Tuning a helical minibinder against a PadR-family regulator

The target is a PadR N-terminal domain-containing transcription regulator from Actinomycetes: MRMAIIDVLHRARTAGEPINGYQVIQEIAELSNGEWRPSPGSVYPTIQQLQDEGLVEADDERGRRTVRLTDAGVEWVEANTDELASVWAPFVRAERPAADQPSGQADIKSEIGQVVSAVWQLATQGSEAQKKAALDVLVDTRRRLYGILADGRDAER

The starting binder is a 91-residue design: GIREELERILEELEERIDEIMEEYQREQEYLEDRIDDFMYDMAYEGSSPEAMDEADRRFEEIQDIIFDYFMAQLMSEFAAYQFVEFLLELL

Structure prediction before any mutation:
């Protein structure tokens, strides 16, 4: 868990995007392809431990509390690159479309919201090439989803 | 004509759908900040992991309610959009 949190904070620092503790949980879930959503009861105390160790610091910007690596945290990352690269190894598998991620009710609704937002943006603001690619994805997704519904209906006798 | 009026209605529907999407995103960002603030304070005060996980489950229920609210609005607008497109194909 410590290494996953540090890796997420390093990715956020590299992207220049401030991140809070709840977003750290969401990123771990995304990087693990939905197979690992660590609990807040584990993540937040671990962040506090990392703060106490001087690797992480909190920043309160306009009422938002973000967390980031300190200079010592960045030095630790640079000294432990191979170990961090392996933190996600248990979750690496054959490449999949995003729609094939493991499901739970909360995961499904969150995923639906993000997919719908992306699709709408592509449909209204995308290039013609982007619209064509999105349509192909949607047609395939619709076909697969109705296949799942048909199998479940037959199994619920 | 009728075609121009239907095309105007499509544009209005697209604007409403955009507004619903933007509002959903704003509500999600607001809720995430509220959850973080709550969880950070719980951990700082020494709350048990079990209490924090219970709070997490309650926040998931709230996220479900917000999702259902916005999805219902979006489905209504998508249905209207599809109907107007159908009418345009008849012309």

The binder's two helices lie across two regions of the target. One includes Asn20, Tyr22, Arg37, Pro40, Tyr44, Arg64 and Arg65; the other is a helical stretch from Lys109 to Trp120. All structures and binding outcomes here come from computation, not measurement. Each round mutates the best design so far, called the parent, and is compared with it.

What happens when M21F and M52F go in together? Predicted binding is improved. In the binder's first helix, Phe21 meets the same target residues as the methionine did: Val116, Ser117 and Trp120. In the second helix, Phe52 keeps the target's Pro40 and Gly41 but leaves Tyr44, while binder Pro49 loses Gly41. The contacts show no obvious gain, though rigid rings may fit these surfaces better than flexible chains. Both mutations are carried forward.

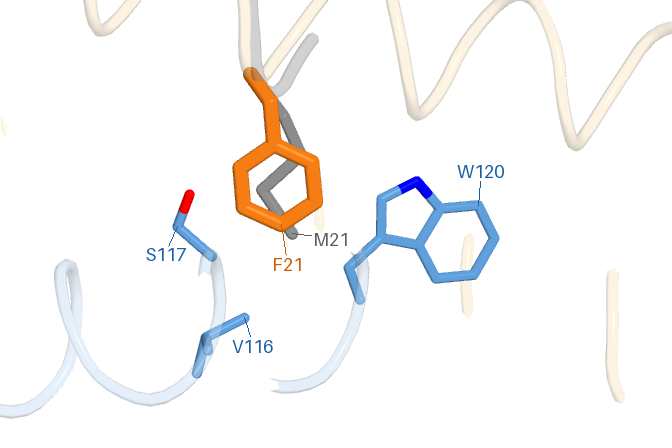
M21F beside target Val116, Ser117 and Trp120, with the old side chain gray, the new one orange and target residues blue. Only one of the repeated predictions is pictured each time, with dashes for its possible hydrogen bonds; the discussion ignores those that don't recur across predictions.

How do Y40W and E60F fare on this new parent? The pair outperforms it in silico. Binder Tyr40 rested against the target's Arg65, whereas the larger tryptophan also reaches Tyr44, Ile47 and Gln48. Phe60 trades a salt bridge with target Arg37 for packing against that residue and Ala106. Contacts around target Tyr22 also rearrange. Broader burial is a plausible cause, though neither mutation can claim it alone. Both stay.

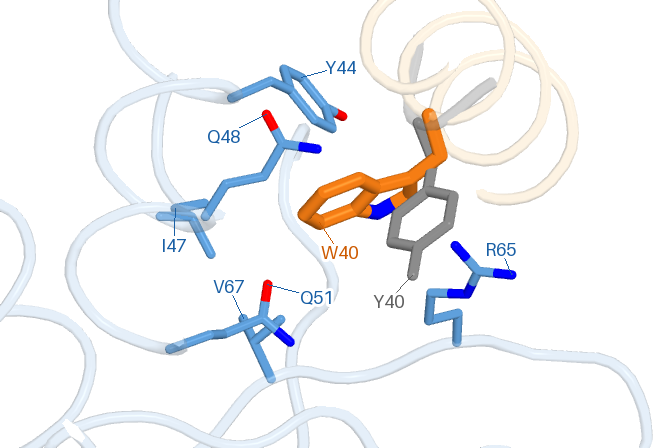
Y40W among target Tyr44, Ile47, Gln48 and Arg65.

What about Y44F with F67I? Predicted binding is unchanged, so the parent stands. The binder's own Tyr44 only grazes the target, and phenylalanine does likewise. In the second helix, Ile67 keeps the target's Lys109 and exchanges Ile112 for Ser110, apparently an even trade.

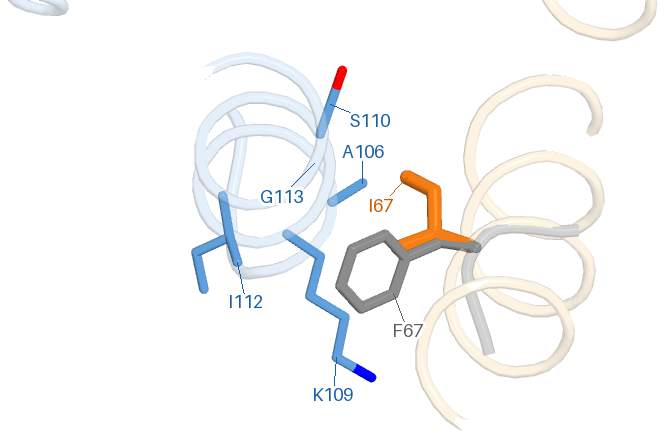
F67I near target Lys109, Ser110 and Ile112.

Where do D36N and F52W take the design? This variant is inferior by the score and is dropped. Binder Asp36 hydrogen-bonds to the target's Tyr44 and the backbone of Gly21 and Tyr22; asparagine loses the Tyr22 bond and finds the Arg65 backbone. Trp52 touches target Pro45 instead of Tyr44, and binder Asp33 loses its Asn20 bond and Arg64 packing. A carboxylate may suit those backbone groups better than an amide, or the larger ring may disturb the fit.

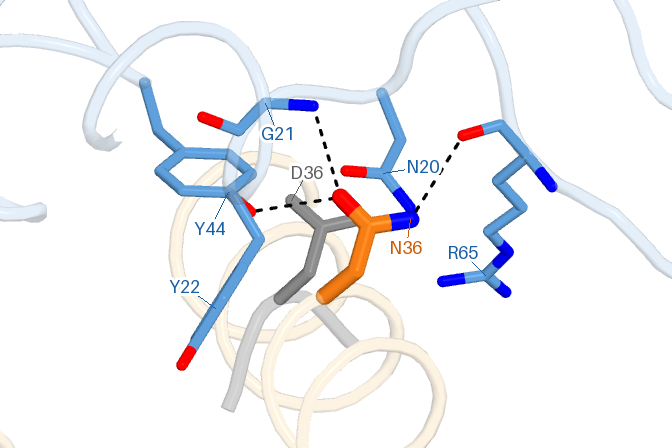
D36N with target Asn20, Gly21, Tyr22, Tyr44 and Arg65.

Do R34Y and D64N move the prediction? Predicted binding is about the same, and neither is kept. Binder Arg34 merely brushes target Gly63, and tyrosine finds no lasting partner. Neutral Asn64 gives up the aspartate's salt bridge to target Lys109. That bridge seems dispensable, perhaps because binder Asp68 also pairs with this lysine.

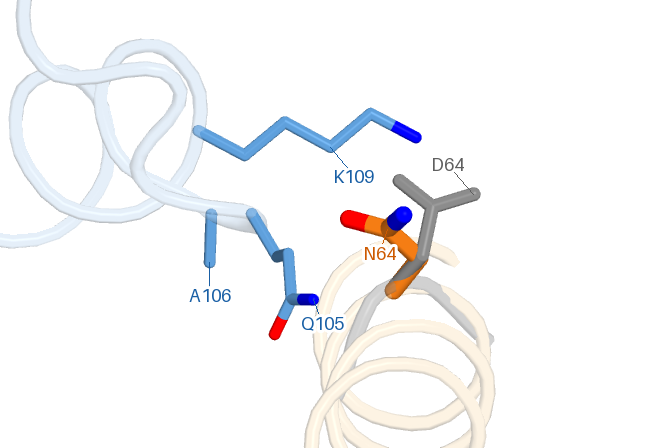
D64N near target Gln105, Ala106 and Lys109.

What follows from E14L and F60Y? The variant ties with the parent in silico and is set aside. Leu14, in the first helix, lies against the target's Trp120 just as glutamate did. Tyr60 preserves the packing on target Arg37 and Ala106 and adds a hydrogen bond to the arginine. Such a bond may only replace one with water.

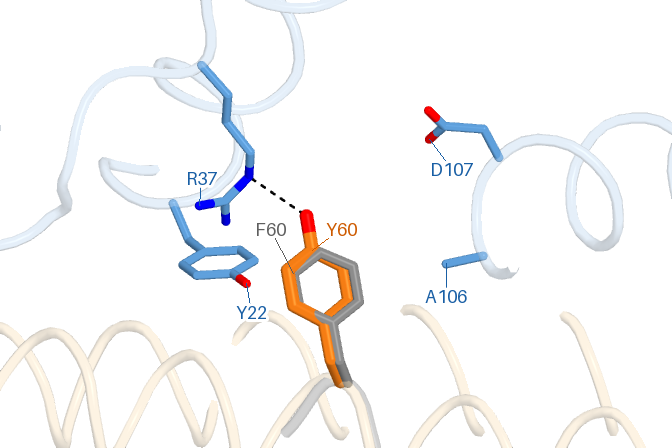
F60Y beside target Tyr22, Arg37 and Ala106.

How does the pair I35L and M71W compare? No change in affinity is expected, and the parent remains. Leu35 takes over the isoleucine's contact with target Tyr22. Binder Met71 hardly reaches target Ile112, while tryptophan packs against both Ile112 and Val116. The contacts do not explain why this extra hydrophobic coverage earns nothing.

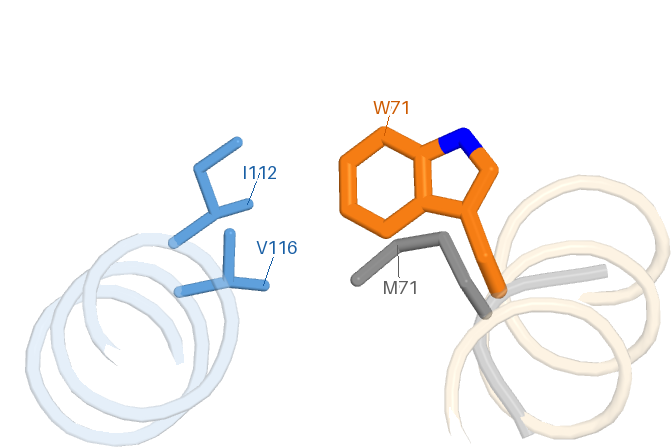
M71W next to target Ile112 and Val116.

And if the mutations are F21I and W40M? Predicted binding is reduced, so both are discarded. Ile21 retains the target's Trp120 but loses Val116 and Ser117. Met40 retains the target's Tyr44 and Arg65 but loses Ile47 and Gln48. New salt bridges from binder Asp37 and Asp41 to Arg65 do not make up the difference. Reduced coverage at one or both positions is the likely cost.

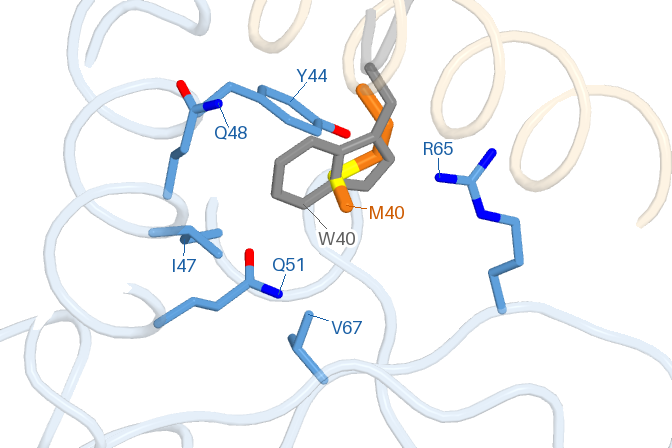
W40M among target Tyr44, Ile47, Gln48 and Arg65.

What do E32V and A43L do, both in the first helix? Together they are expected to enhance affinity. Val32 replaces the glutamate's hydrogen bonds to target Gln23 and Gln26 with packing against Tyr22 and Gln23. Where the small Ala43 scarcely touched the target, leucine settles against Tyr44, Pro45 and Gln48, although binder Trp40 loses Gln48. Nonpolar side chains seem to fill these spaces well, with the credit shared. This becomes the parent.

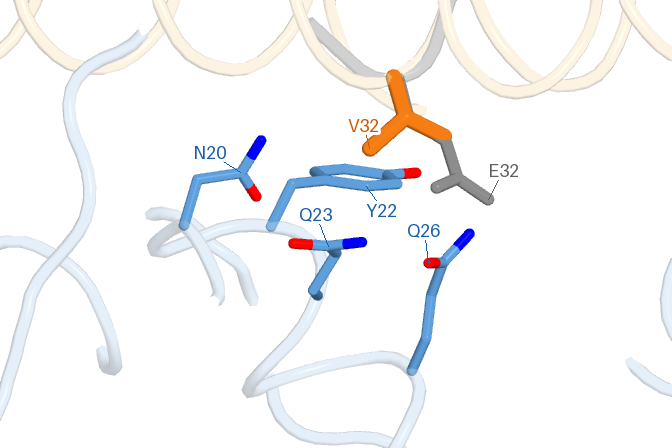
E32V near target Tyr22, Gln23 and Gln26.

How does the design respond to V32H and F52N? It underperforms in silico, and the parent is retained. His32 hydrogen-bonds to target Tyr22 but leaves Gln23, and its binder neighbor Asp33 loses Asn20 and the salt bridge to Arg64. Asn52 touches target Gly41 but no longer Pro40. A small polar amide is probably a poor partner for proline's nonpolar ring, though the disruption beside His32 could matter as much.

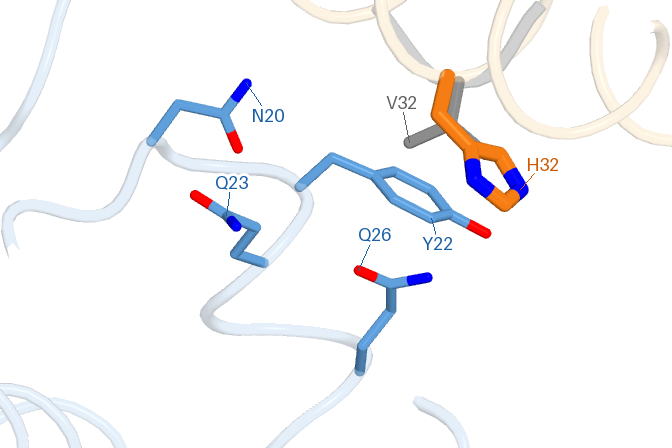
V32H with target Asn20, Tyr22 and Gln23.

What is the effect of F52L with F78M? The result is level with the parent by the score, and is not adopted. Leu52 covers the target's Pro40 and Gly41 and also reaches Tyr44, suggesting that this position does not require a ring. Farther along the second helix, Met78 keeps target Trp120 and gives up Val116 with no evident net cost.

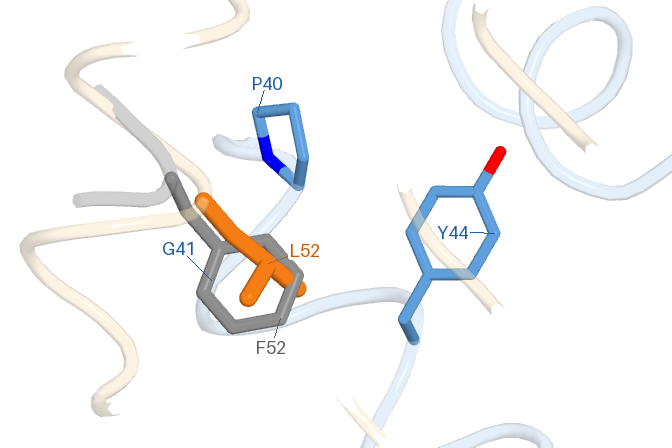
F52L beside target Pro40, Gly41 and Tyr44.

Does anything shift with V32I and D37H? Predicted binding holds steady, so the parent stays. Ile32 keeps target Gln23, loses Tyr22 and bonds through its backbone to Asn20. His37 hydrogen-bonds to the backbone of target Gly63, which aspartate only skimmed. As with Tyr60, added hydrogen bonding brings no visible reward.

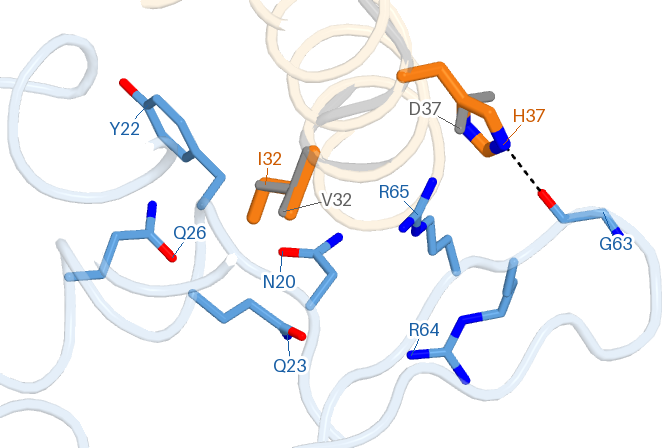
V32I and D37H near target Asn20, Tyr22, Gln23 and Gly63.

What if Y44F is paired with F67L? Expected affinity is unchanged, and the pair is left behind. Binder Phe44 has no persistent contact. Leu67 loses the phenylalanine's packing on target Lys109 and Ile112 and only glances off Trp120. Together with the isoleucine result, this suggests that the ring at 67 is not essential.

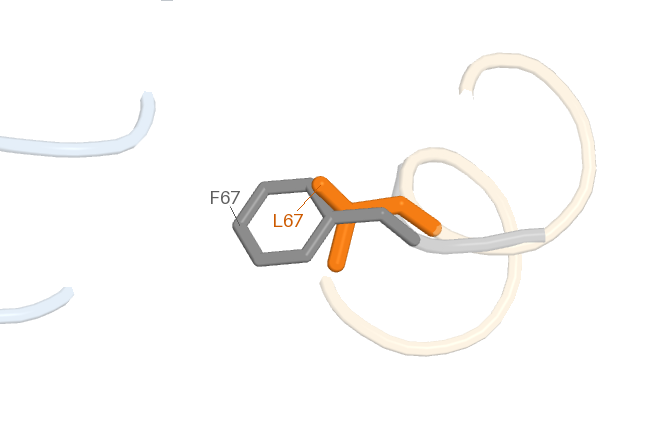
F67L, with the old binder overlaid on the new pose and no target residue near enough to draw.

How do Y44R and F78M perform? They match the parent in silico and are not carried forward. Binder Arg44 finds no stable partner, so this position appears peripheral whether aromatic or charged. Met78 again holds target Trp120 without Val116, reinforcing the impression that the latter contact is optional here.

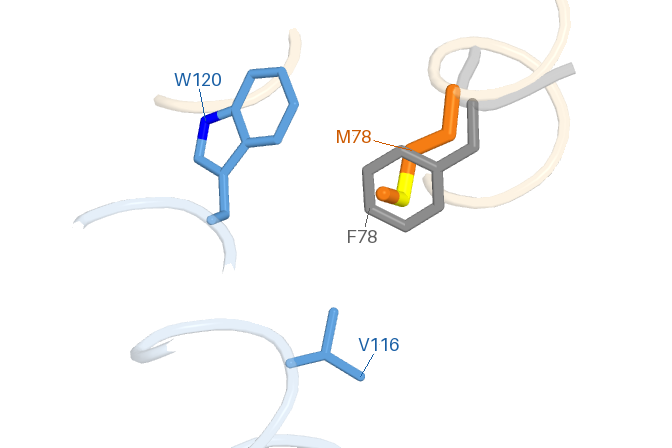
F78M beside target Val116 and Trp120.

What comes of E14D and L43Y? Predicted binding is again much the same, and the parent is kept. Asp14 gives up the target's Trp120 and forms a salt bridge with Lys109. Tyr43 keeps the target's Pro45 and Gln48 but loses Tyr44. The changes may each be minor, or may offset one another.

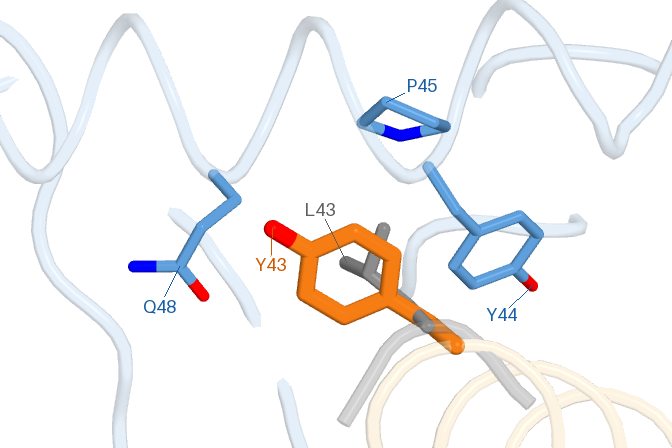
L43Y near target Tyr44, Pro45 and Gln48.

The best design overall carries M21F, E32V, Y40W, A43L, M52F and E60F. Its predicted binding is far better than the starting design's, and its interface is modelled with confidence.

Its sequence is: GIREELERILEELEERIDEIFEEYQREQEYLVDRIDDFMWDMLYEGSSPEAFDEADRRFFEIQDIIFDYFMAQLMSEFAAYQFVEFLLELL

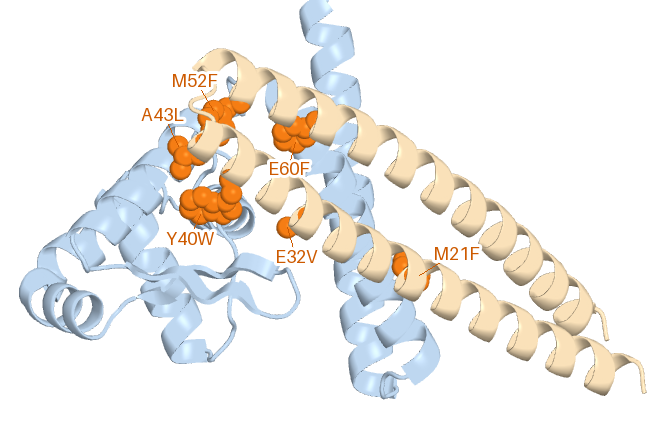
The final complex, with the target pale blue, the binder pale orange and side chains that differ from the start as orange spheres.

So what does this target want from a binder? The predictions favor nonpolar coverage of both regions, bearing in mind that every mutation was tested in a pair. They favor phenylalanine at binder position 21, against target Val116, Ser117 and Trp120, and tryptophan at 40, against target Tyr44, Ile47 and Arg65. Binder position 52 suits phenylalanine or leucine over target Pro40 and Gly41. Valine or isoleucine fits at 32 beside target Gln23, leucine or tyrosine at 43 beside target Pro45, and phenylalanine or tyrosine at 60 against target Arg37.

The favored designs also keep a polar network: binder Asp36 to the target's Gly21 and Tyr22 backbone, Asp33 to target Asn20 and Arg64, and Asp56 to target Arg37. Binder positions 14, 34, 35, 37, 44, 64, 67, 71 and 78 tolerate the substitutions tried without a predicted gain. The predictions argue against shrinking 21 and 40 together, combining polar residues at 32 and 52, or pairing asparagine at 36 with tryptophan at 52.